# Reworking a minibinder against UPF0201 protein KEJ23_06240

The target is UPF0201 protein KEJ23_06240 from Candidatus Bathyarchaeota archaeon.

Target sequence: MIELDLKVEADLSLTEDEEKVRLAVSNLFPQIKLNSLEVNDVHRKLVGEGRDFEGLLRLKELLRRDRIRAAALNILSSSIHENCLTIHFNKQAAYAGHISFVTEPGESALGPITVYIRSEDPRKIIEWLVETS

Starting binder: MYSPEEVERRAEEYLRRTGRRKRAVYRLLLEYFGGDRAAAAKMFVAYIEGDGGDAIAEKALEELAERKGESPEDVFREVLERER

Here is the predicted structure of the unmutated complex.
């Protein structure tokens, strides 16, 4: 089993309902425990960590269910930098239980859900995520 | 069609069960609509119940801030302070 470190983050917009964002993140990463951090007096974020493939199991299932594995392969392959894979997801789609990738975080109205995956072989993680079976 | 009184009552029920930040959202909506309680209540209920309501509330904040010549952060901070 390949070792990996997984970090999930979501900034909370000023008016955003934390409970809805928690559900959105949990729809994609149900095995990741989320903590709320106050960044300053008005800004908040959700953060969570994982240390193995278990944190990615639901994501893999959703990629298969929604039949977007080919698009995911292209986006994920272009998102590798050194030993880190950074992925951005649309919060509203996630709240509805669907995957929608965001290519630039600033283009999302409420900001994205961001996942950082660190591994000695990030391409193997991508292959596992989009494999047919 | 829901009456203005009905939507205000629903908003009031939510406000009793919600925290400071959600009460601040209601207050900013009330200011955004110039004190129109029925309009603010309708949008607040949509904010609570709708899966896109947070984007609507954030847009209202941005527009209110533009009208006031302030940053969205400053406007929201002011409303939060009133809801202590």
């Amino acid at each position: 089993m390949i070792e990996l470190d997984l970090k999930v983050e979501a900034d909370l917009s000023l008016t955003e309902d934390e409970e809805k964002v928690r559900l959105a993140v949990s729809n994609l990463f149900p095995q990741i425990k989320l903590n709320s951090l106050e960044v300053n007096d008005v800004h908040r974020k959700l953060v969570g960590e994982g240390r193995d493939f278990e944190g990615l199991l639901r994501l893999k299932e959703l990629l298969r269910r929604d039949r977007i594995r080919a698009a995911a392969l292209n986006i994920l392959s272009s998102s590798i930098h050194e030993n880190c894979l950074t992925i951005h997801f649309n919060k509203q789609a996630a709240y509805a239980g669907h995957i929608s990738f965001v290519t630039e975080p600033g283009e999302s109205a409420l900001g994205p859900i961001t996942v950082y995956i660190r591994s000695e072989d990030p391409r193997k993680i991508i292959e596992w995520l989009v494999e047919t079976s | 069609m829901y009456s203005p009184e009905e939507v205000e009552r629903r908003a009031e029920e939510y406000l009793r069960r919600t925290g400071r930040r959600k009460r601040a959202v209601y207050r900013l909506l009330l200011e955004y609509f110039g004190g129109d309680r029925a309009a603010a209540a309708k949008m607040f209920v949509a904010y609570i119940e709708g899966d896109g309501g947070d984007a609507i509330a954030e847009k209202a904040l941005e527009e209110l801030a533009e009208r006031k010549g302030e940053s969205p952060e400053d406007v929201f901070r002011e409303v939060l302070e009133r809801e202590r």

Every structure and binding outcome here is a computed prediction, and none has been measured.

## The loop after helix 3 and nearby helices

Trial 1 changes the binder's Asp51 to Phe, which is predicted to improve binding. From its loop, the aspartate only grazes the target's Gln92 and Tyr95. The phenylalanine packs against both and also reaches the target's Lys20, Lys91 and Leu110. A nonpolar ring probably suits this patch, where even the lysines offer stretches of hydrocarbon. Although the binder's Ala57 loses contact with the target's Thr15, this design becomes the reference, the best so far, on which the next trial builds.

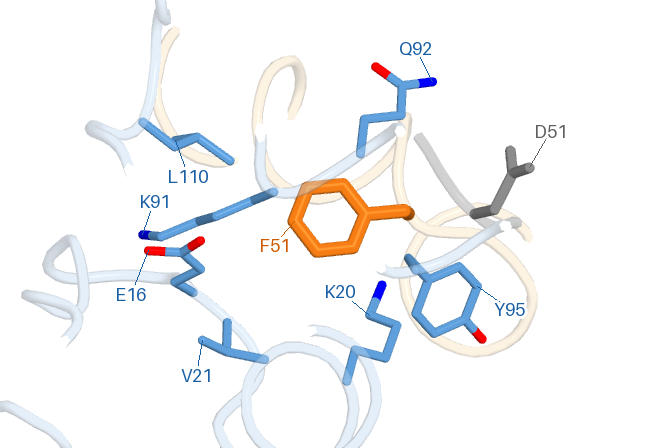
Asp51 to Phe near the target's Lys20, Lys91, Gln92 and Tyr95, with the old side chain gray, the new one orange and target residues blue. These views use one predicted model apiece and draw its polar contacts as dashes; some don't hold up in repeat predictions, and the text doesn't count them.

Trial 2 changes Arg21 to His and Phe51 to Pro, and predicted binding improves greatly. On helix 2, the arginine lies close to the target's Arg44, like charge against like. The mostly neutral histidine hydrogen-bonds to Arg44 instead and packs on the target's Thr15, keeping a bond to the backbone of the target's Leu14 while giving up one to Val42. The proline touches only the target's Tyr95 but may stiffen the loop. Elsewhere, the binder's Ile48 gains a backbone hydrogen bond to the target's Lys20, the binder's Asp54 loses its salt bridge to that lysine, and Ala57 returns to the target's Thr15. Less repulsion and a firmer loop are both plausible causes, and the trial cannot separate them. Both changes enter the reference.

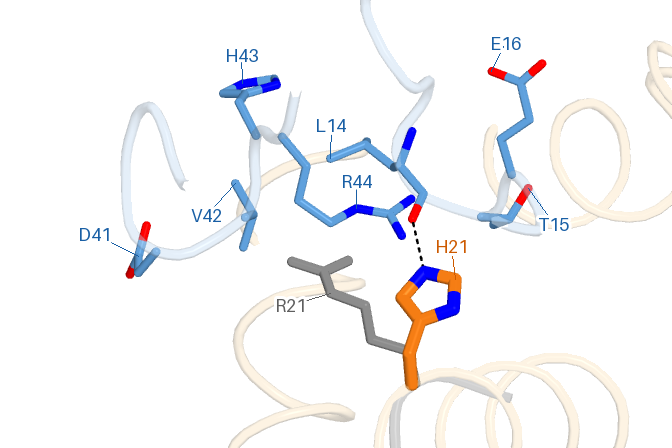
Arg21 to His beside the target's Leu14, Thr15, Val42 and Arg44.

Trial 3 pairs Tyr47 to Phe with Glu58 to Ile. Together they are predicted to impair binding severely, so the reference stays. Without its hydroxyl, residue 47 on helix 3 no longer hydrogen-bonds to the backbone of the target's Thr15, and packs on the target's Asp17 instead. On helix 4, isoleucine cannot make the glutamate's side-chain bonds to the target's Leu14 and Thr15. Either loss could matter, since covering polar groups without pairing them is usually costly.

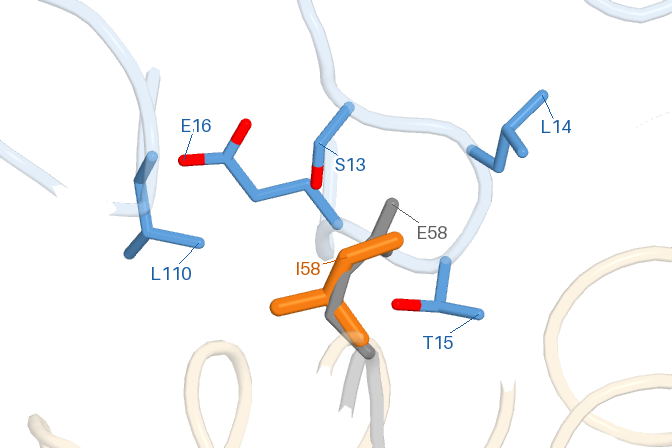
Glu58 to Ile beside the target's Ser13, Leu14, Thr15 and Leu110.

In trial 4, Gly53 to Leu and Ala57 to Pro are predicted to impair binding and are dropped. The leucine reaches from the loop to the target's Lys20, Lys91, Gln92 and Tyr95, well beyond the glycine's faint contact. The proline still packs on the target's Thr15, while the binder's Glu58 leaves the target's Leu110. Proline may strain helix 4, or the loop may need glycine's flexibility.

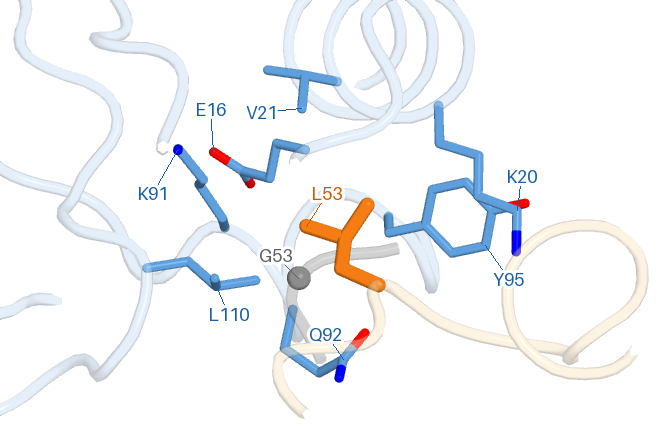
Gly53 to Leu near the target's Lys20, Lys91, Gln92 and Tyr95.

Trial 5 turns the loop's Gly52 to Asn, at a large cost to predicted binding. The glycine scarcely meets the target, whereas the asparagine hydrogen-bonds to the target's Gln92. However, the binder's Asp54 now sits against the target's Glu16, bringing negative charges together. That repulsion or a less comfortable loop shape may outweigh the new bond, and the glycine stays.

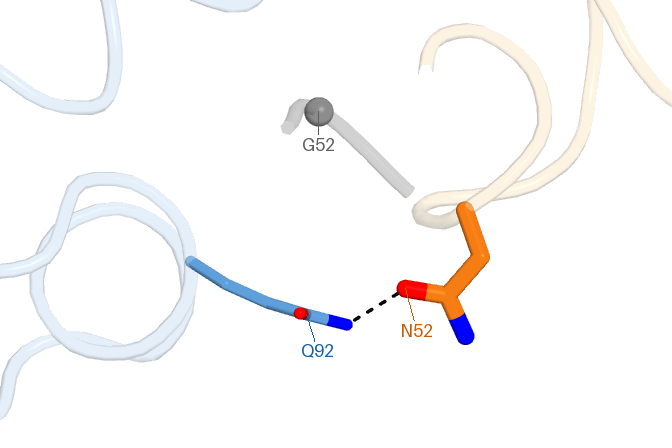
Gly52 to Asn by the target's Gln92, with the old binder overlaid on the new pose.

## The helices facing the target's loops

Trial 6, Arg77 to Glu, is predicted to impair binding and is discarded. The arginine on helix 5 packs on the target's Asp41 and Val42 and forms a salt bridge with the aspartate. Glutamate keeps only the valine contact, and the binder's Glu73 also leaves the target's His43. Reversing the charge likely sacrifices a useful attraction.

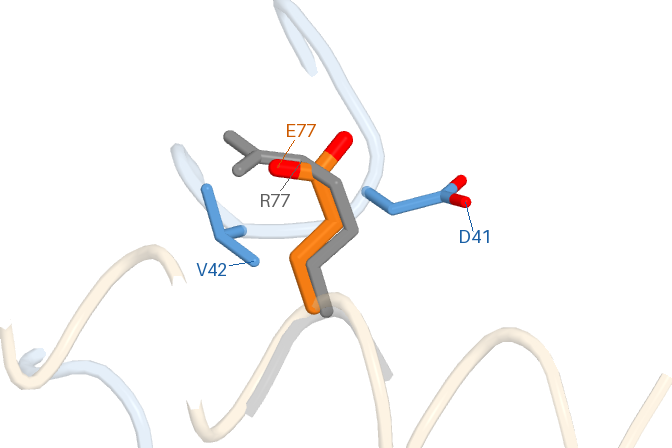
Arg77 to Glu opposite the target's Asp41 and Val42.

Predicted binding also falls when trial 7 changes Leu61 to Gly. The leucine on helix 4 covers the target's Leu14 and Thr15, while glycine makes no lasting contact. Losing nonpolar packing and loosening the helix could both contribute. The leucine is retained.

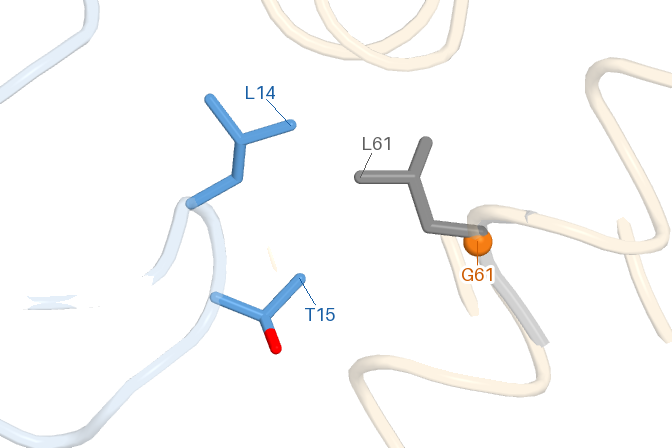
Leu61 to Gly beside the target's Leu14 and Thr15.

Trial 8 changes Val25 to His and is predicted to impair binding sharply. The valine on helix 2 rests against the target's Thr15. With histidine, no reliable bound arrangement emerges, so the new contacts are unknown. A larger, more polar ring may simply not fit, and the reference keeps valine.

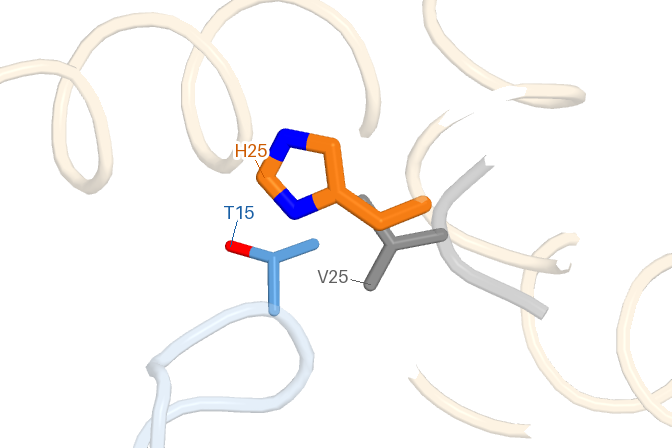
Val25 to His near the target's Thr15.

Trial 9 combines Lys22 to Ile with Glu58 to Tyr, and the pair is set aside after a steep drop in predicted binding. Isoleucine still touches the target's Asp17 but cannot form the lysine's salt bridge. Tyrosine packs on the target's Leu14 and Leu110, yet lacks the glutamate's side-chain bonds to Leu14 and Thr15. Packing appears a poor substitute for these polar links, though neither change is isolated.

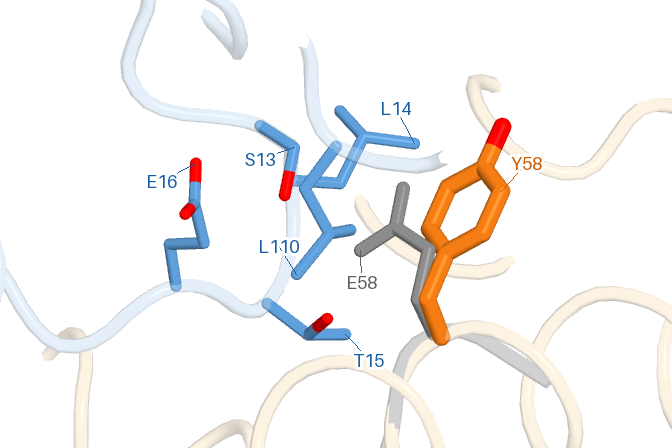
Glu58 to Tyr beside the target's Ser13, Leu14, Thr15 and Leu110.

## Around the target's Thr15 and Val42

In trial 10, Asp54 to Gly and Leu80 to Thr are predicted to impair binding greatly, and neither is kept. Both original residues are marginal contacts, the aspartate at the target's Leu110 and the leucine at its Asp41 and Val42. The glycine gains a backbone bond to the target's Thr15, while the threonine holds no stable contact. Farther away, the binder's His21 loses the target's Arg44, and the binder's Val25 loses the target's Thr15. The damage may therefore come indirectly, through how helix 2 sits.

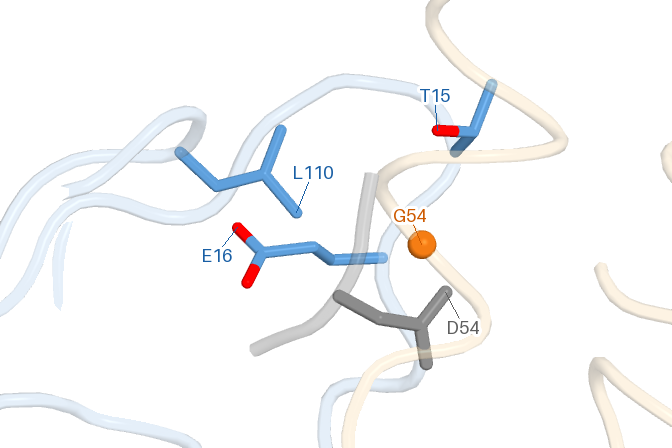
Asp54 to Gly near the target's Thr15, Glu16 and Leu110, with the old binder overlaid on the new pose.

Trial 11 changes Glu58 to Ala alone, and predicted binding is much impaired. The residue's backbone still bonds to the target's Thr15, but the side-chain bonds to the target's Leu14 and Thr15 vanish, along with packing on its Ser13 and Leu110. This isolates the glutamate and suggests that its polar network is an anchor, consistent with the isoleucine and tyrosine designs. It remains in the reference.

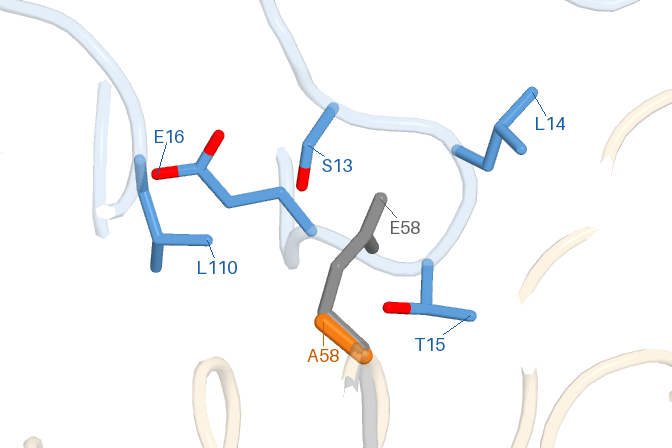
Glu58 to Ala beside the target's Ser13, Leu14, Thr15 and Leu110.

Leu28 to Met, in trial 12, is predicted to impair binding and is not adopted. Both side chains merely brush the target's Thr15 from helix 2, so the contacts do not explain the result.

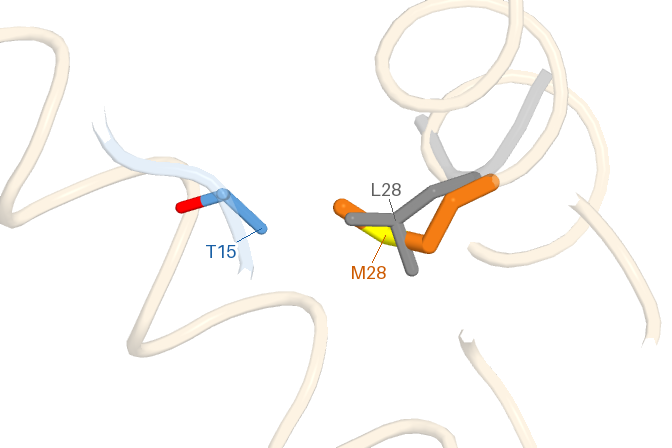
Leu28 to Met near the target's Thr15.

Trial 13 changes the same Leu28 to Asn, with a large predicted loss of binding. Asparagine has no persistent target contact, and the binder shifts, separating its Ile48 from the target's Lys20 and its Ala57 from the target's Thr15. Leucine, which stays, may support the binder's own helix packing in a way that neither flexible methionine nor polar asparagine matches.

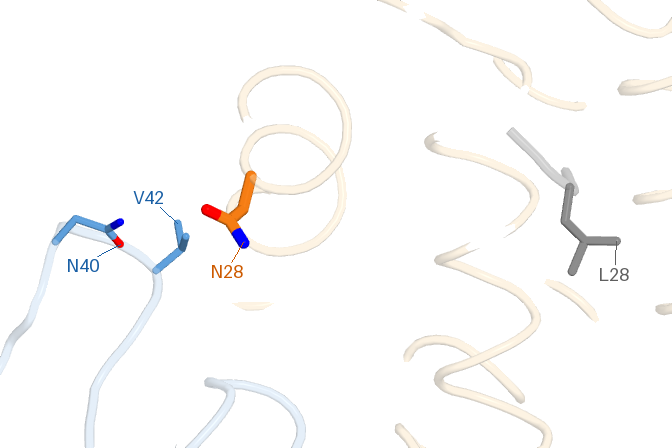
Leu28 to Asn with the target's Asn40 and Val42, the old binder overlaid on the new pose.

Trial 14 makes two changes, Ala57 to Ser and Glu73 to Arg, which are predicted to impair binding heavily. The serine keeps the alanine's packing on the target's Thr15 and adds a hydrogen bond. On helix 5, the glutamate touches the target's Leu14, Val42 and His43, but the arginine retains only Val42, which the binder's Arg77 now leaves. Neighbouring arginines may repel each other, or serine may suit its site poorly. Both changes are dropped.

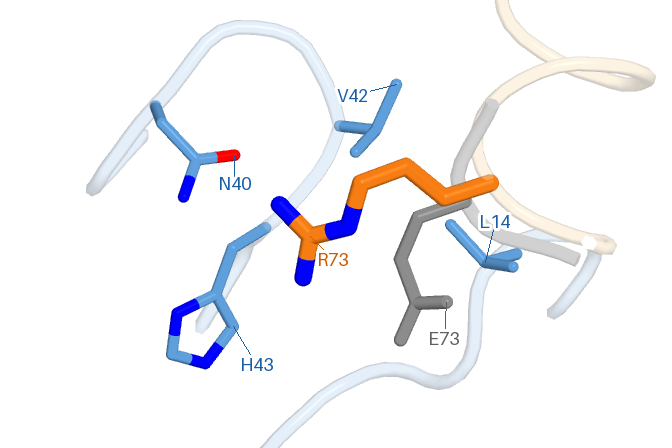
Glu73 to Arg near the target's Leu14, Val42 and His43.

## By the target's Leu110, Asp17 and Lys20

Trial 15, Glu49 to Gln with Ala55 to Val, leaves predicted binding essentially unchanged. Residue 49 trades a glancing contact with the target's Lys20 for one with its Tyr95. The valine on helix 4 adds the target's Ala109 to the alanine's contact with Leu110, while the binder's Ile48 and Ala57 lose their contacts. Gains and losses may cancel, and the reference stands.

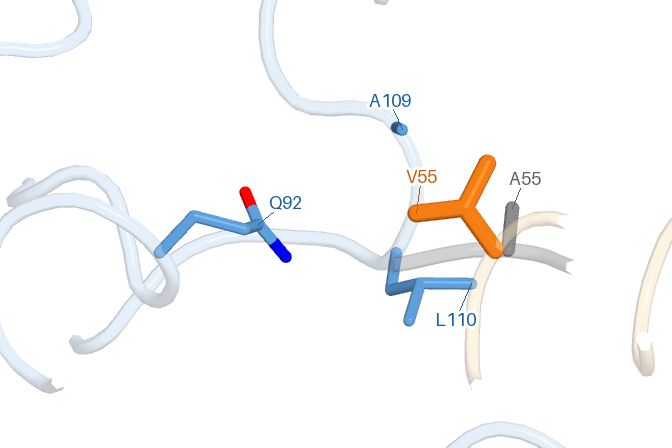
Ala55 to Val beside the target's Ala109 and Leu110.

In trial 16, Lys22 to Asn makes no clear difference to predicted binding and is not carried forward. A hydrogen bond to the target's Asp17 replaces the salt bridge, suggesting that a neutral polar partner can serve as well as a charged one.

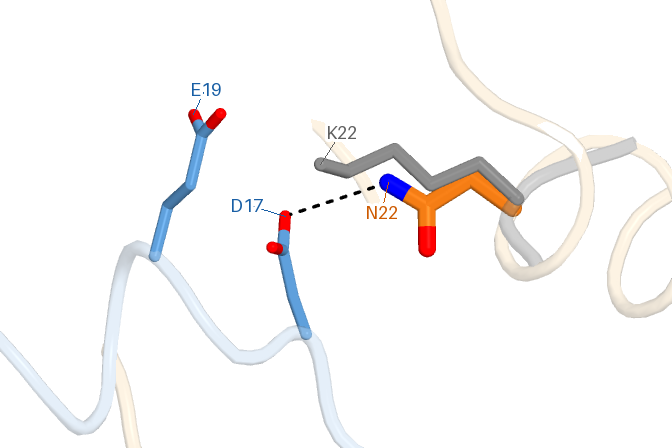
Lys22 to Asn near the target's Asp17 and Glu19.

Trial 17 joins Gly50 to Leu with Leu80 to Val. Predicted binding suffers greatly, and both are rejected. Residue 50 keeps its backbone bond to the target's Lys20, but the binder's Ile48 loses its own, and the binder's Asp54 approaches the target's like-charged Glu16. The valine gives up the leucine's slight touch on the target's Asp41 and Val42. A distorted loop or poorer support from helix 5 could be responsible.

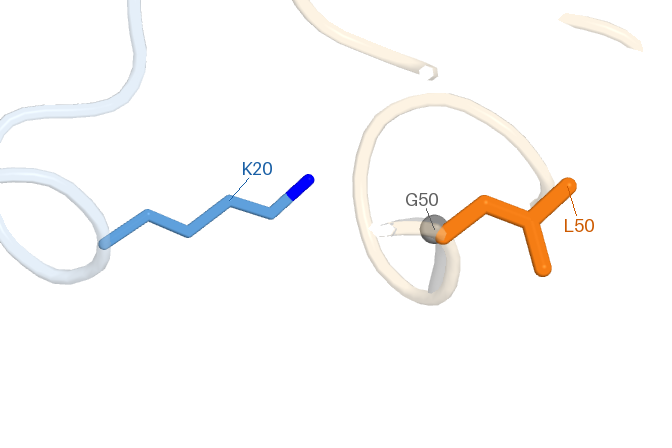
Gly50 to Leu beside the target's Lys20.

In trial 18, Gly50 to Ser and Pro51 to Leu are predicted to impair binding, leaving the reference in place. The serine preserves the backbone bond to the target's Lys20, and the leucine extends the proline's contact with the target's Tyr95 to its Lys20, Lys91 and Gln92. Yet the binder's Ile48 and Ala57 again lose their contacts. The shape set by glycine and proline may matter more than added packing.

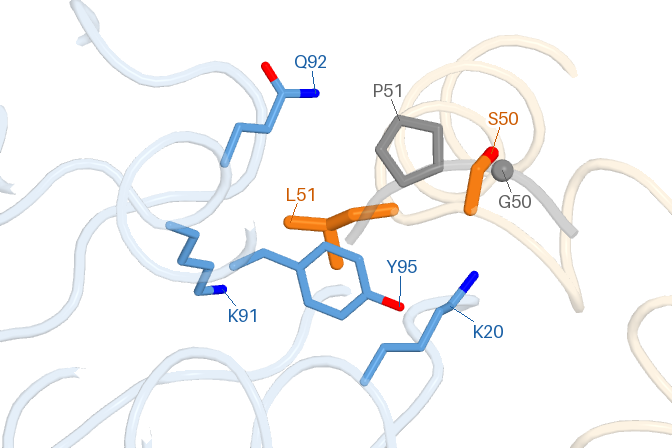
Pro51 to Leu and Gly50 to Ser near the target's Lys20, Lys91, Gln92 and Tyr95.

## The whole interface

The best design comes from trial 2 and differs from the start by Arg21 to His and Asp51 to Pro. Its interface is modelled with confidence, and it is predicted to bind far better than the starting binder.

Final binder: MYSPEEVERRAEEYLRRTGRHKRAVYRLLLEYFGGDRAAAAKMFVAYIEGPGGDAIAEKALEELAERKGESPEDVFREVLERER

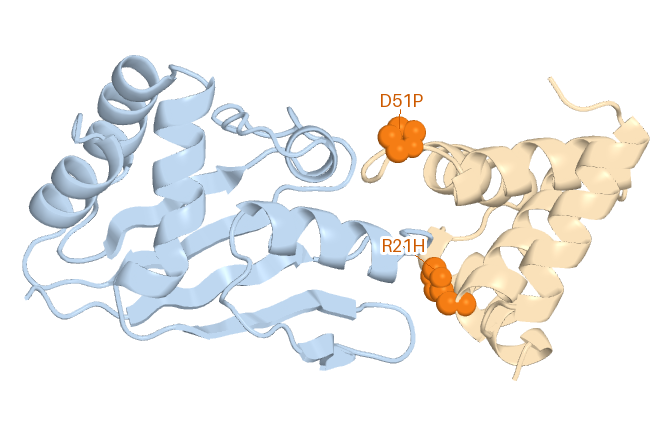
The final complex, with the target pale blue, the binder pale orange and side chains that differ from the start as orange spheres.

The predictions favor a binder that encloses the target's Leu14 and Thr15 with both hydrogen bonds and nonpolar packing. The binder's Glu58 is the clearest polar anchor, joined by the Tyr47 hydroxyl, which is tested only in a pair. Packing comes from a compact Val25 and from Leu61, with leucine also preferred at the barely contacting position 28.

Around this center, the predictions favor a positive binder residue at 77 for the target's Asp41, and lysine or asparagine at 22 for the target's Asp17. The best design also sets histidine at 21 against the target's Arg44 and proline at 51 against its Tyr95, changes whose benefit is seen only together. Glycines at 50, 52 and 53 are worth retaining in the loop by the target's Lys20, although only 52 is tested alone.

The predictions argue against like charges facing each other, against trading the polar anchor for hydrophobic bulk, and against adding loop contacts at the expense of loop shape.